Target, the cystatin domain from Cryptophis nigrescens: GGLSPRSVTDPDVREAAEFAVQEYNALSANAYYYKQLRIVEAQSQVVAGAKYYLTMELMKTKCAKTTGKPKVYKEIQNCELPPKAQQEKLTCRFQVWSRPW

Starting antibody Fv: VH: QVQLVQSGAEVKKPGASVKVSCKASGYLFKDYGLNWVRQAPGQGLEWMGDIKGKSGKTQYDKKFQGRVTMTRDTSISTAYMELSRLRSDDTAVYYCARDNHVEISPLNGDVWGQGTTVTVSS VL: DIQMTQSPSFLSASVGDRVTITCRASQGIDDFLAWYQQKPEKAPKRLIYAASNLQSGVPSRFSGSGSGTEFTLTISSLQPEDFATYYCQQFYSPPLTFGQGTKLEIK

Modelled complex:
């Protein structure tokens, strides 16, 4: 089917965003965690499961990545932001497939 | 960094069993599933089954149903694939690969183990 | 089960050529198809995700297209390092079947 606009507060949309933030940090070479500032836009597509198109603003935090257990979304979101002069927003576009099986 | 490291090569006799381990690091292991894929010498890739993230439920290709068991120990971030009643045509390289259940573009979430060679010979 | 059929099984081409590999699914799989490259004695490497999405770190000469039952992988200007075997894989429904492979040789 076609693309349908979605509320950025929908539970399914928020869950997709959480996966995107966690995966971004896992795969990123940056030494610090980036947290979600907001979901700018969300759309979905009915396929085998659901496919979400997310435009998100992320921000570098003061939390350094360590060799221990990776931070979960909730922990990443609790990270402090740097002083405003050092802040740099990153706008990312994600496609997240959540398959039914 | 995100990584899957498999156990070493094995030589087995027909009728025996083999258990290959796959240790994960750098990501939230419990939240992602794992696929097991094998490749016989000179042949193509063959999906064997997976173990789902979060639920831990398994599904197997019917070809291996009854002979394969896929498990995991989330406390040590390790998955296992056990294949029983081995035959010579089970000789292959066995790979674990992080499940594509939730695919996130443009991220490169393609993560494979290095492969484990299992040789079945008398 | 969904069968994936690749064409051709073997391909020989020169550096600089445009190469197209085709994959056909036995039933509709929307865009739930990936393309992999495998070099001898190495694990497969995903090039294309969900039919047309280029993986990060993969050269832009690689592209994918198609939906439903017919899919193509295109290499716009073949390079010597592209010698490999290429596989399509459907991830629409289990079992997550692969095509039989296309072995690409560089002249």
């Amino acid at each position: 089917g076609g693309l349908s606009p979605r509320s950025v507060t929908d539970p399914d949309v928020r869950e997709a965003a959480e996966f995107a933030v966690q995966e971004y940090n896992a795969l990123s070479a940056n030494a610090y965690y980036y947290k979600q500032l907001r979901i700018v836009e969300a759309q979905s597509q009915v396929v085998a499961g659901a496919k979400y198109y997310l435009t998100m603003e992320l921000m570098k935090t003061k939390c350094a990545k360590t060799t221990g257990k990776p931070k979960v979304y909730k922990e990443i979101q609790n990270c402090e932001l740097p002083p405003k002069a050092q802040q740099e927003k990153l706008t990312c576009r994600f496609q997240v497939w959540s398959r039914p099986w | 960094q995100v990584q899957l490291v498999q156990s070493g090569a094995e030589v087995k006799k027909p009728g025996a069993s083999v258990k290959v381990s796959c240790k994960a690091s750098g990501y939230l292991f419990k939240d992602y599933g794992l696929n097991w894929v094998r490749q016989a010498p000179g042949q193509g890739l063959e999906w064997m089954g997976d173990i789902k993230g979060k639920s831990g439920k398994t599904q197997y290709d019917k070809k291996f149903q009854g002979r394969v068991t896929m498990t995991r120990d989330t406390s040590i971030s390790t998955a296992y694939m056990e294949l029983s009643r081995l035959r010579s045509d089970d000789t292959a390289v066995y790979y674990c690969a992080r499940d594509n259940h939730v695919e996130i573009s443009p991220l490169n979430g393609d993560v494979w183990g290095q492969g484990t060679t299992v040789t079945v010979s008398s | 089960d969904i069968q994936m059929t690749q064409s051709p099984s073997f391909l020989s081409a020169s550096v600089g050529d445009r190469v197209t590999i085709t994959c056909r699914a036995s039933q509709g799989i929307d865009d739930f198809l990936a393309w992999y490259q495998q070099k001898p004695e190495k694990a497969p490497k995903r090039l294309i995700y969900a039919a047309s999405n280029l993986q990060s770190g993969v050269p832009s000469r690689f592209s994918g297209s198609g939906s439903g039952t017919e899919f193509t992988l295109t290499i716009s200007s073949l390079q010597p390092e592209d010698f490999a075997t290429y596989y399509c894989q459907q991830f629409y429904s289990p079992p997550l079947t692969f095509g039989q492979g296309t072995k690409l040789e560089i002249k």

The site combined a helix face (Phe19, Gln22, Glu23, Tyr24, Leu27), a strand (Phe94 to Trp97) and nearby loop residues, including Arg99 and Trp101. Binder residues carry H: or L: for the heavy or light chain, target residues have no prefix, and numbering is sequential along each chain.

All structures and binding changes were computed predictions, not measurements. Each mutant was built on the best design so far, called the parent, and compared with it.

## Mutant 1

In H:L28F/H:I104W/L:Y92W, the old H:Leu28 had touched Gln22, Pro70 and Val72, H:Ile104 had bridged helix and strand, and L:Tyr92 had grazed Trp101. As modeled, the replacements appeared to impair binding severely. No reliable pose emerged; tryptophan may have been too large to fit between helix and strand.

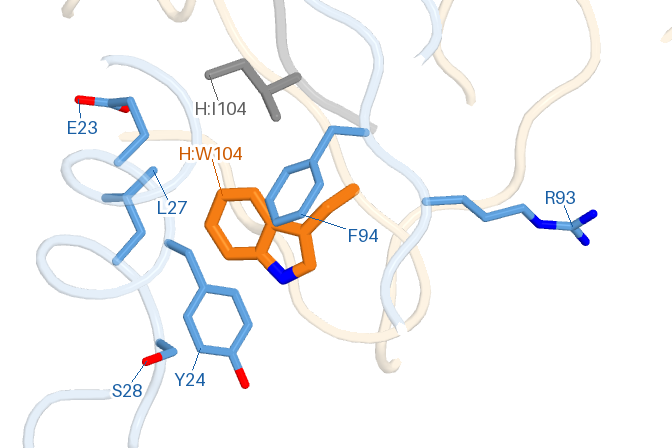
H:I104W near Tyr24 and Phe94, with the parent overlaid on the new pose, the old side chain gray, the new orange and target residues blue. Here and below, any dashes link polar atoms that lie close in one sampled model; the discussion ignores those that don't recur across predictions.

## Mutant 2

H:Y27F/H:E103F/L:F91L changed H:Tyr27, which brushed Ala26 and Pro70, H:Glu103, backbone-paired with Trp97, and L:Phe91, which rested on Arg99. In predicted binding, this set badly underperformed the parent. Its placement was uncertain, so contacts could not explain the loss.

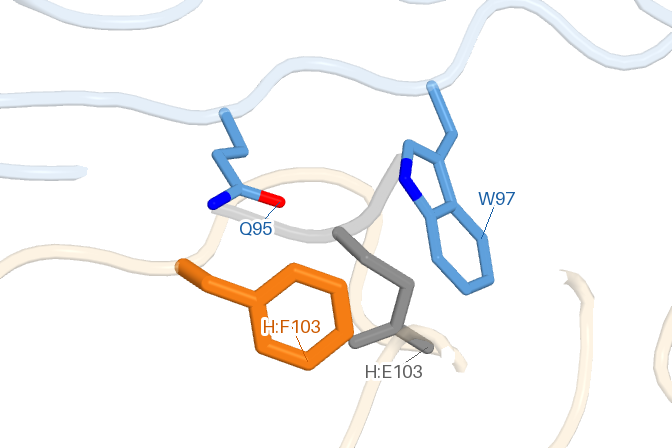
H:E103F near Gln95 and Trp97, with the parent overlaid on the new pose.

## Mutant 3

H:H101N/H:S105E/L:F91H altered the backbone partners of Arg99 and Gln95, respectively, and the ring lying against Arg99. With these introduced, the predicted verdict was impaired binding. No dependable pose was available to suggest a cause.

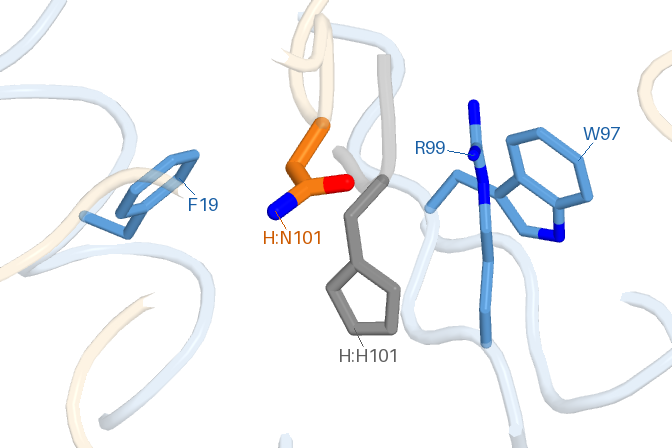
H:H101N near Phe19, Trp97 and Arg99, with the parent overlaid on the new pose.

## Mutant 4

H:L28V/L:F91S shrank H:Leu28, which lay against Gln22, Pro70 and Val72, and L:Phe91, against Arg99. Predicted affinity was higher, and this mutant became the parent.

H:Val28 kept Gln22 and Val72, L:Ser91 touched Trp97, and H:Asp31 gained a hydrogen bond to Gln22. The backbone of H:His101 switched partners from Arg99 to Trp97, taking over from H:Glu103. Less bulk may have let CDR-H3 settle differently along the strand, though neither replacement was tested alone.

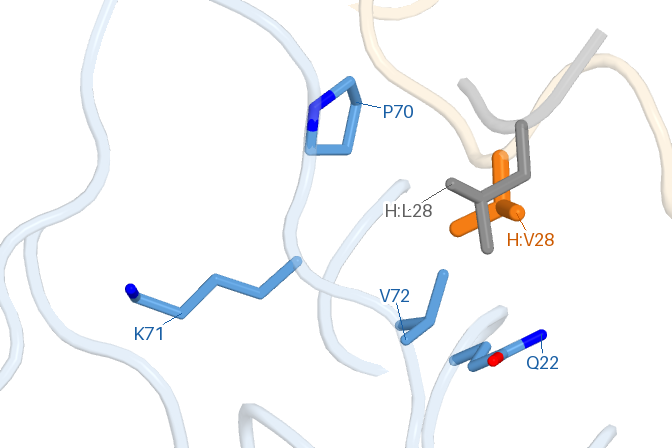
H:L28V beside Gln22, Pro70 and Val72.

## Mutant 5

Before H:H101M/L:S91L/L:P94Y, H:His101 and L:Ser91 contacted Trp97, and L:Pro94 lay on Trp101. The modeled association was weaker than the parent's. H:Met101 added Phe19 packing and L:Leu91 reached Arg99 and Trp101, but H:Lys52 lost its hold on Trp101. The larger light-chain residues perhaps disturbed that corner.

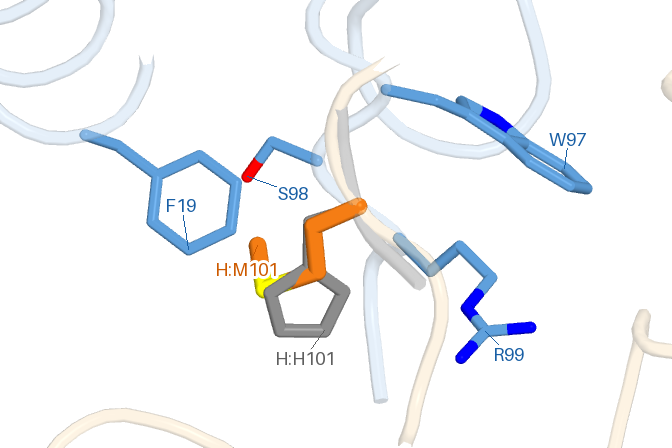
H:H101M beside Phe19 and Trp97.

## Mutant 6

H:R98H/H:V102F/L:D31E replaced H:Arg98, salt-bridged to Glu23, H:Val102, nestled against Phe19, Glu23 and Val96, and L:Asp31, which skimmed Lys51. The mutant was expected to bind far more weakly. It had no trustworthy pose. Short, mostly neutral histidine probably could not sustain the salt bridge, and phenylalanine may have overfilled the valine's space.

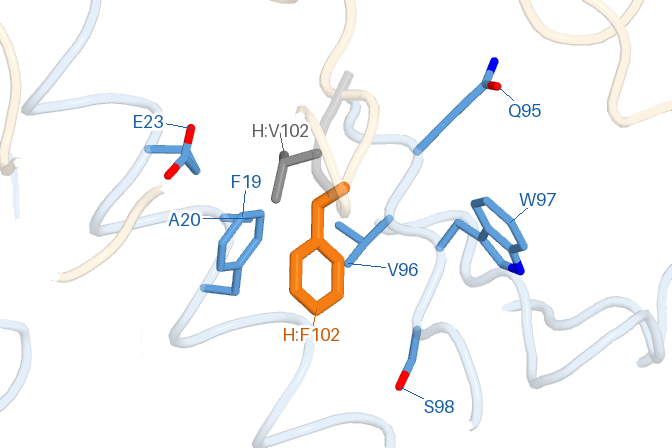
H:V102F among Phe19, Glu23 and Val96.

## Mutant 7

In H:D99E/H:H101K/H:S105E, the outgoing H:Asp99 had formed a salt bridge with Arg99, H:His101 had paired with the Trp97 backbone, and H:Ser105 had grazed Arg93. As modeled, the combination appeared to enhance binding, and it became the parent.

H:Lys101 kept the pairing, added another hydrogen bond to the Trp97 backbone and lay against Phe19. H:Glu99 had no steady contact, and H:Glu105 remained marginal. Lysine's hydrocarbon stem and polar tip plausibly suited a spot offering both a ring and exposed backbone, but its contribution was not isolated.

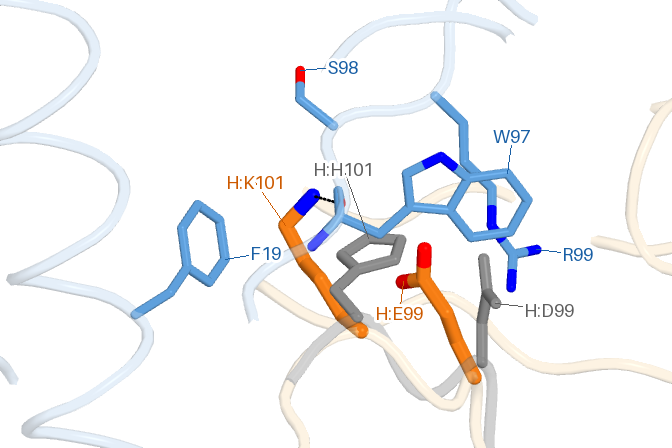
H:H101K and H:D99E near Phe19, Trp97 and Arg99.

## Mutant 8

H:G26L/H:K101I changed H:Gly26, on the fringe near Ala26 and Pro70, and H:Lys101, against Phe19 and Trp97. The pair matched the parent in predicted binding and was not kept. H:Ile101 preserved the packing and backbone pairing, suggesting that lysine's extra hydrogen bond was dispensable.

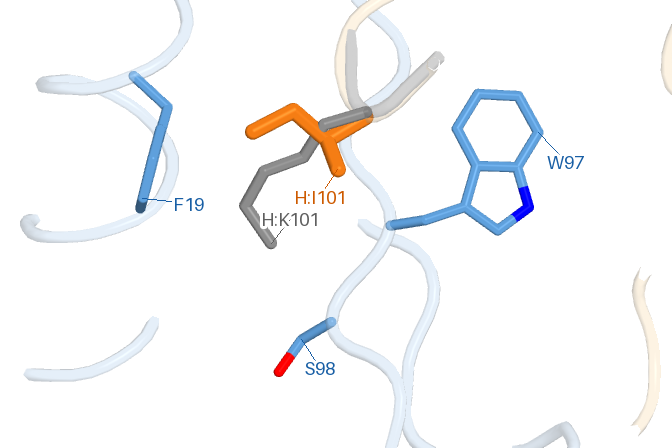
H:K101I beside Phe19 and Trp97.

## Mutant 9

H:I104V/L:L96I altered H:Ile104, touching Glu23, Tyr24 and Phe94, and L:Leu96, touching Trp101. With both introduced, the predicted verdict was essentially no change, and the parent stayed. H:Val104 retained only Phe94, while L:Ile96 still met Trp101. Those hydrophobic contacts apparently sufficed.

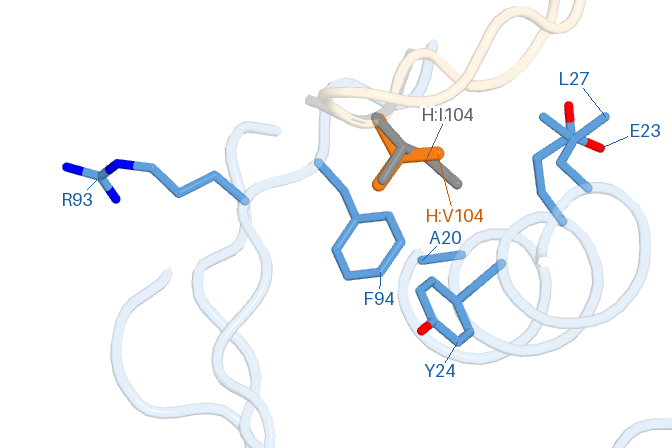
H:I104V near Glu23, Tyr24 and Phe94.

## Mutant 10

H:Y32N/H:G109R replaced H:Tyr32, which leaned on and hydrogen-bonded to Glu23, and H:Gly109, barely reaching Glu23 and Leu27. Computed affinity seemed lower than the parent's. H:Asn32 made no stable contact, and H:Arg109 met Leu27 while H:Val2 lost it. Arginine may have crowded a position suited to glycine, though the two effects were not separated.

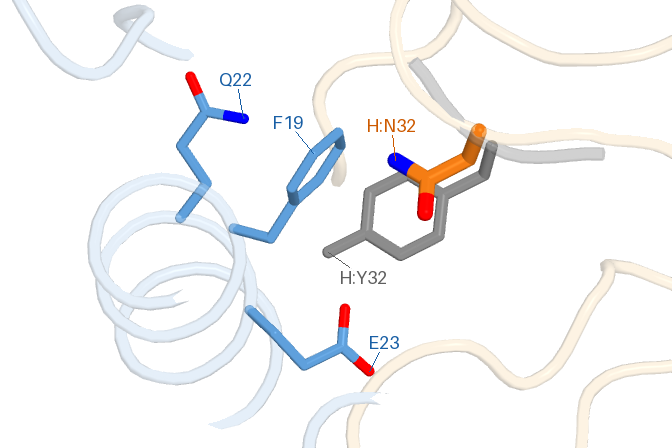
H:Y32N near Phe19, Gln22 and Glu23.

## Mutant 11

Before H:Y32N/H:K101N/L:D30S, H:Tyr32 engaged Glu23, H:Lys101 engaged Phe19 and Trp97, and L:Asp30 brushed Val47 and Ala48. The modeled association was about as strong as in the parent, which was retained. H:Asn101 kept the backbone pairing, while H:Asn32 hardly reached Glu23. This tolerance pointed toward H:Arg109 as the likelier problem in mutant 10.

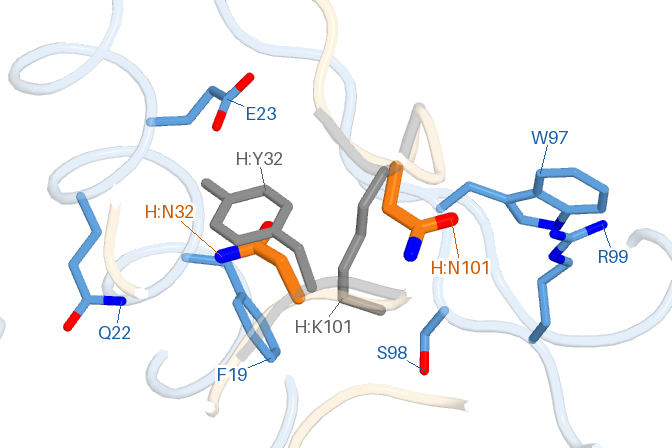
H:K101N and H:Y32N near Phe19, Glu23 and Trp97.

## Mutant 12

H:V28N/H:D31Y/L:S91L changed H:Val28, against Gln22 and Val72, H:Asp31, hydrogen-bonded to Gln22, and L:Ser91, against Trp97. Far weaker binding was expected of this mutant. No convincing pose formed, possibly because two partners of Gln22 changed together while bulk returned to L:91.

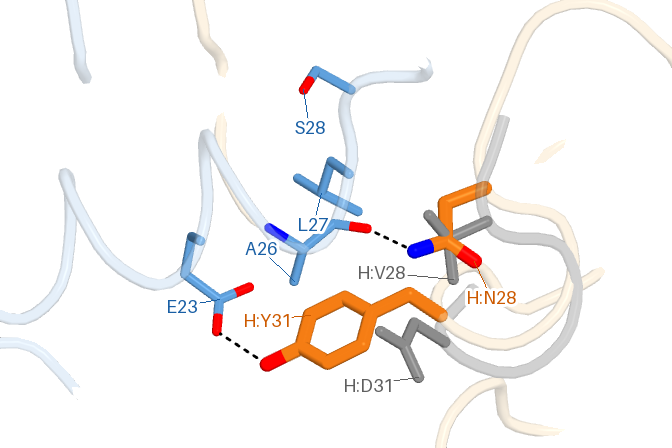
H:V28N and H:D31Y near Glu23 and Leu27, with the parent overlaid on the new pose.

## Mutant 13

In H:Y27N/H:Y32R/H:K54I, the old H:Tyr27 had skimmed Ala26 and Pro70, H:Tyr32 had held Glu23, and H:Lys54 had touched Phe19. The modeled replacements appeared to impair binding greatly.

H:Asn27 bonded to the backbone of Ala26 and Ser28, and H:Arg32 formed a salt bridge with Glu23. However, the binder shifted, taking H:Val2 off Ala26 and Leu27 and H:Val28 off Gln22. The new polar bonds apparently did not repay the lost helix packing.

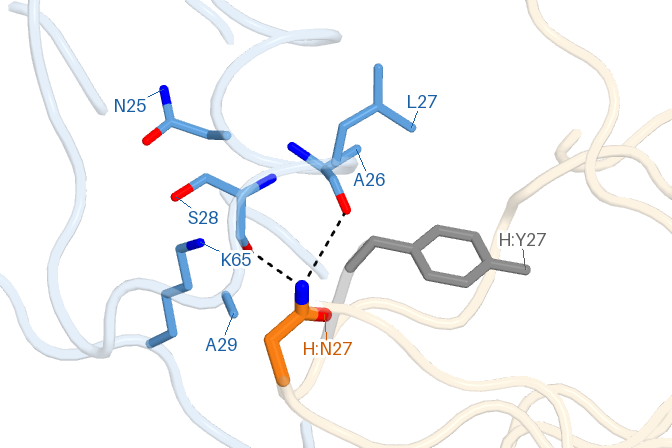
H:Y27N near Ala26 and Ser28, with the parent overlaid on the new pose.

## Mutant 14

H:D31N/H:K101G/H:I104V altered H:Asp31 at Gln22, H:Lys101 at Phe19 and Trp97, and H:Ile104 at Glu23, Tyr24 and Phe94. This set fell far below the parent in predicted binding and lacked a reliable pose. Since H:Val104 had been tolerated, suspicion fell on glycine loosening the paired backbone or on the charge lost at H:31.

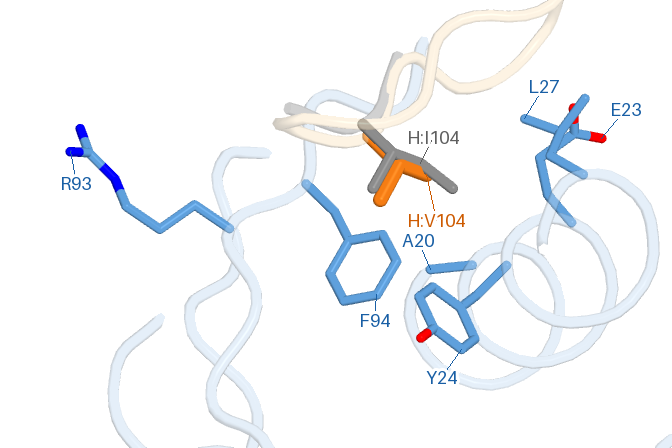
H:I104V near Glu23, Tyr24 and Phe94.

## Mutant 15

H:Y32N/H:I104V/H:N108S changed H:Tyr32 at Glu23, H:Ile104 between helix and strand, and H:Asn108, which grazed Leu27. Once these were introduced, the prediction was little change, and the parent stayed. H:Val104 touched Glu23 and Phe94, while the other two made only glancing contacts. Smaller residues therefore seemed acceptable at these positions.

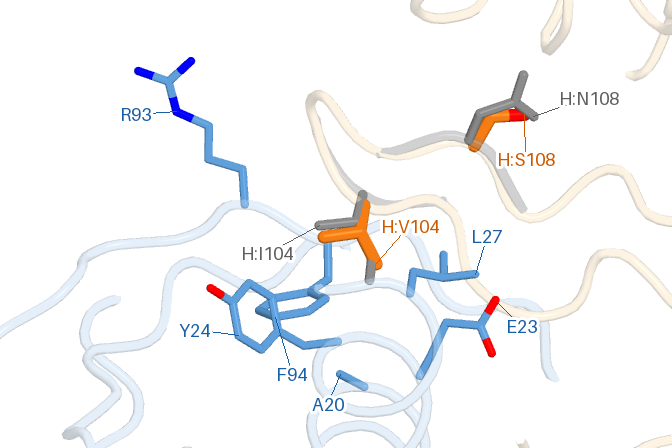
H:I104V and H:N108S near Glu23, Leu27 and Phe94.

## Mutant 16

Before H:D31Y/H:K101N/L:P94S, H:Asp31 bonded to Gln22, H:Lys101 met Phe19 and Trp97, and L:Pro94 rested on Trp101. Predicted affinity was much lower than the parent's.

H:Tyr31 traded the hydrogen bond for packing against Phe19 and Gln22, H:Val2 and H:Val28 lost helix contacts, and L:Ser94 scarcely reached Trp101. H:Asn101 had been tolerated earlier, making the other two replacements likelier causes.

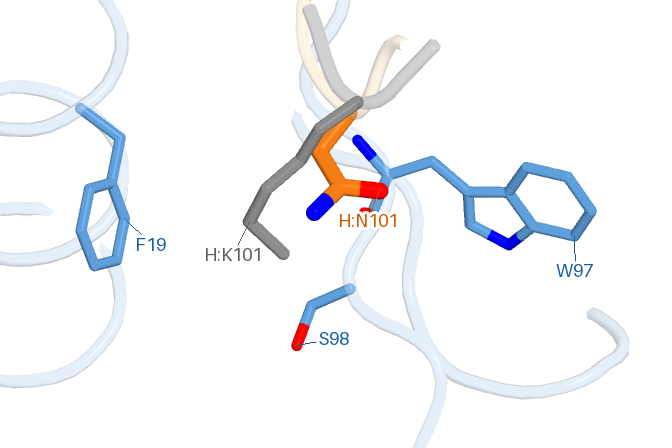
H:K101N beside Phe19 and Trp97.

## Mutant 17

H:V28Y/H:G109F/L:Y92W enlarged H:Val28, against Gln22 and Val72, H:Gly109, near Glu23 and Leu27, and L:Tyr92, which touched Ala48 and bonded through its backbone to Trp101. The mutant was expected to bind far less tightly. Its pose was unresolved, so crowding by the larger rings remained a conjecture.

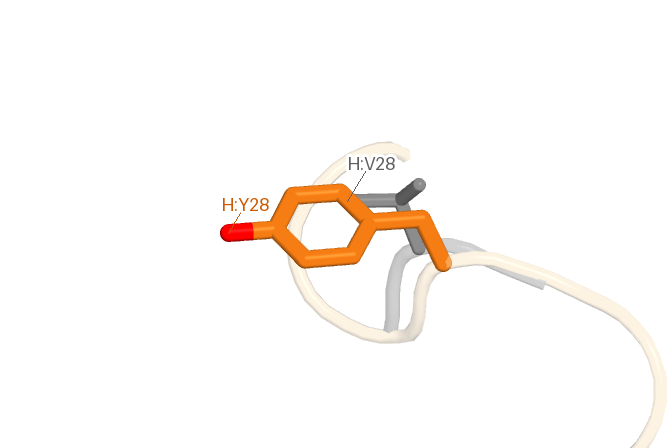
H:V28Y, with the parent overlaid on the new pose and no target residue near enough to draw.

## Mutant 18

H:L34I/H:I104V/L:L96I replaced H:Leu34, which had no steady target contact, H:Ile104, against Glu23, Tyr24 and Phe94, and L:Leu96, against Trp101. As modeled, it appeared to enhance binding slightly, and it became the parent.

H:Val104 kept Phe94 and L:Ile96 kept Trp101. H:Tyr32 moved its packing from Glu23 to Phe19, H:Gln59 bonded to the Trp101 backbone, and H:Leu107 reached Ser28. Only H:L34I distinguished this from mutant 9. Still lacking target contact, H:Ile34 may have acted indirectly by adjusting CDR-H1.

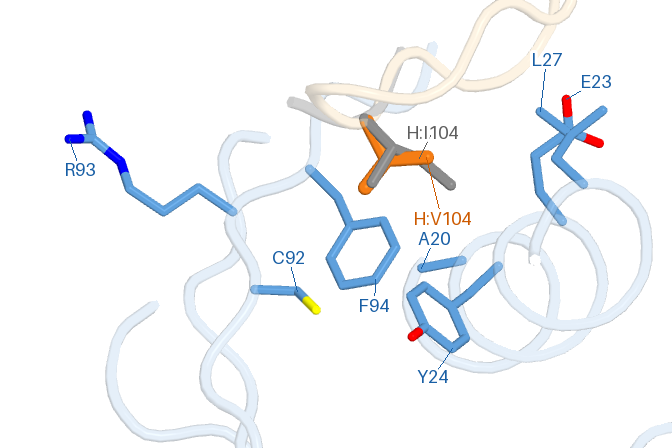
H:I104V near Tyr24, Leu27 and Phe94.

## Mutant 19

H:K101M/H:E103Q/L:F32Y changed H:Lys101 at Phe19 and Trp97, H:Glu103, backbone-paired with Gln95, and L:Phe32, against Val47 and Trp97. In the model, binding appeared severely impaired.

The new residues kept most of those contacts, which left the size of the loss poorly explained. Elsewhere, H:Tyr32 lost its Phe19 packing, H:Gln59 lost its Trp101 bond, and H:Lys52 approached Arg99, where like charges may have repelled.

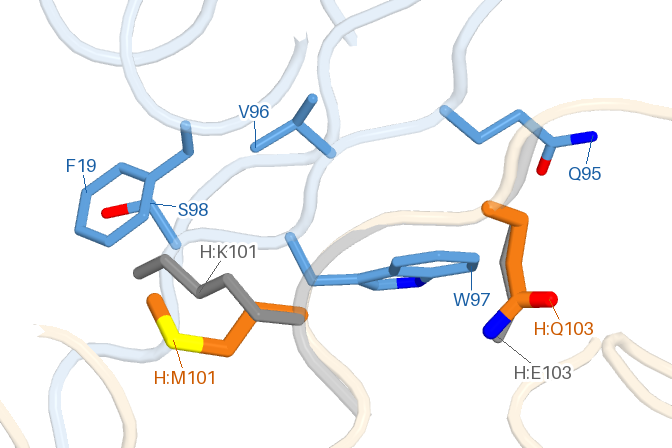
H:K101M and H:E103Q near Phe19, Gln95 and Trp97.

## The resulting design

The best design was mutant 18: VH: QVQLVQSGAEVKKPGASVKVSCKASGYVFKDYGINWVRQAPGQGLEWMGDIKGKSGKTQYDKKFQGRVTMTRDTSISTAYMELSRLRSDDTAVYYCARENKVEVEPLNGDVWGQGTTVTVSS VL: DIQMTQSPSFLSASVGDRVTITCRASQGIDDFLAWYQQKPEKAPKRLIYAASNLQSGVPSRFSGSGSGTEFTLTISSLQPEDFATYYCQQSYSPPITFGQGTKLEIK

It carried H:L28V/H:L34I/H:D99E/H:H101K/H:I104V/H:S105E/L:F91S/L:L96I and was predicted to bind far better than the starting antibody.

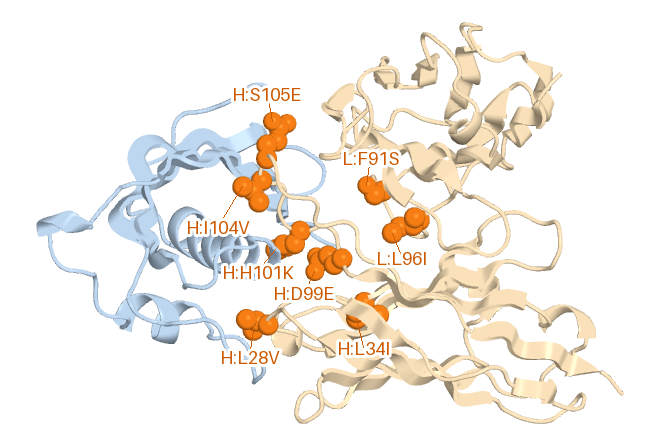
The whole final complex, with the target pale blue, the binder pale orange and side chains that differ from the start as orange spheres.

The predictions favored a CDR-H3 that paired with the target strand, H:101 with Trp97 and H:103 with Gln95. These were backbone bonds, and designs with lysine, isoleucine or asparagine at H:101 fared similarly. Aliphatic side chains suited the adjoining surface: H:Val102 against Phe19 and Val96, valine or isoleucine at H:104 against Phe94, and H:Leu107 against Tyr24 and Leu27.

Along the helix, the favored design placed positive H:Arg98 at Glu23, H:Asp31 in a hydrogen bond with Gln22, and compact H:Val28 against Gln22 and Val72. On the light chain, it combined a small polar residue at L:91 with hydrophobic cover for the target's tryptophans, L:Phe32 on Trp97 and L:Pro94 and L:Ile96 on Trp101.

The predictions disfavored mutants that replaced H:Asp31, enlarged H:Gly109, or put glycine at H:101 or leucine at L:91, as well as every mutant that introduced phenylalanine, tyrosine or tryptophan. Those replacements always came with others, so individual blame remained uncertain. Overall, the predictions favored modest side chains that preserved both the strand pairing and the helix contacts.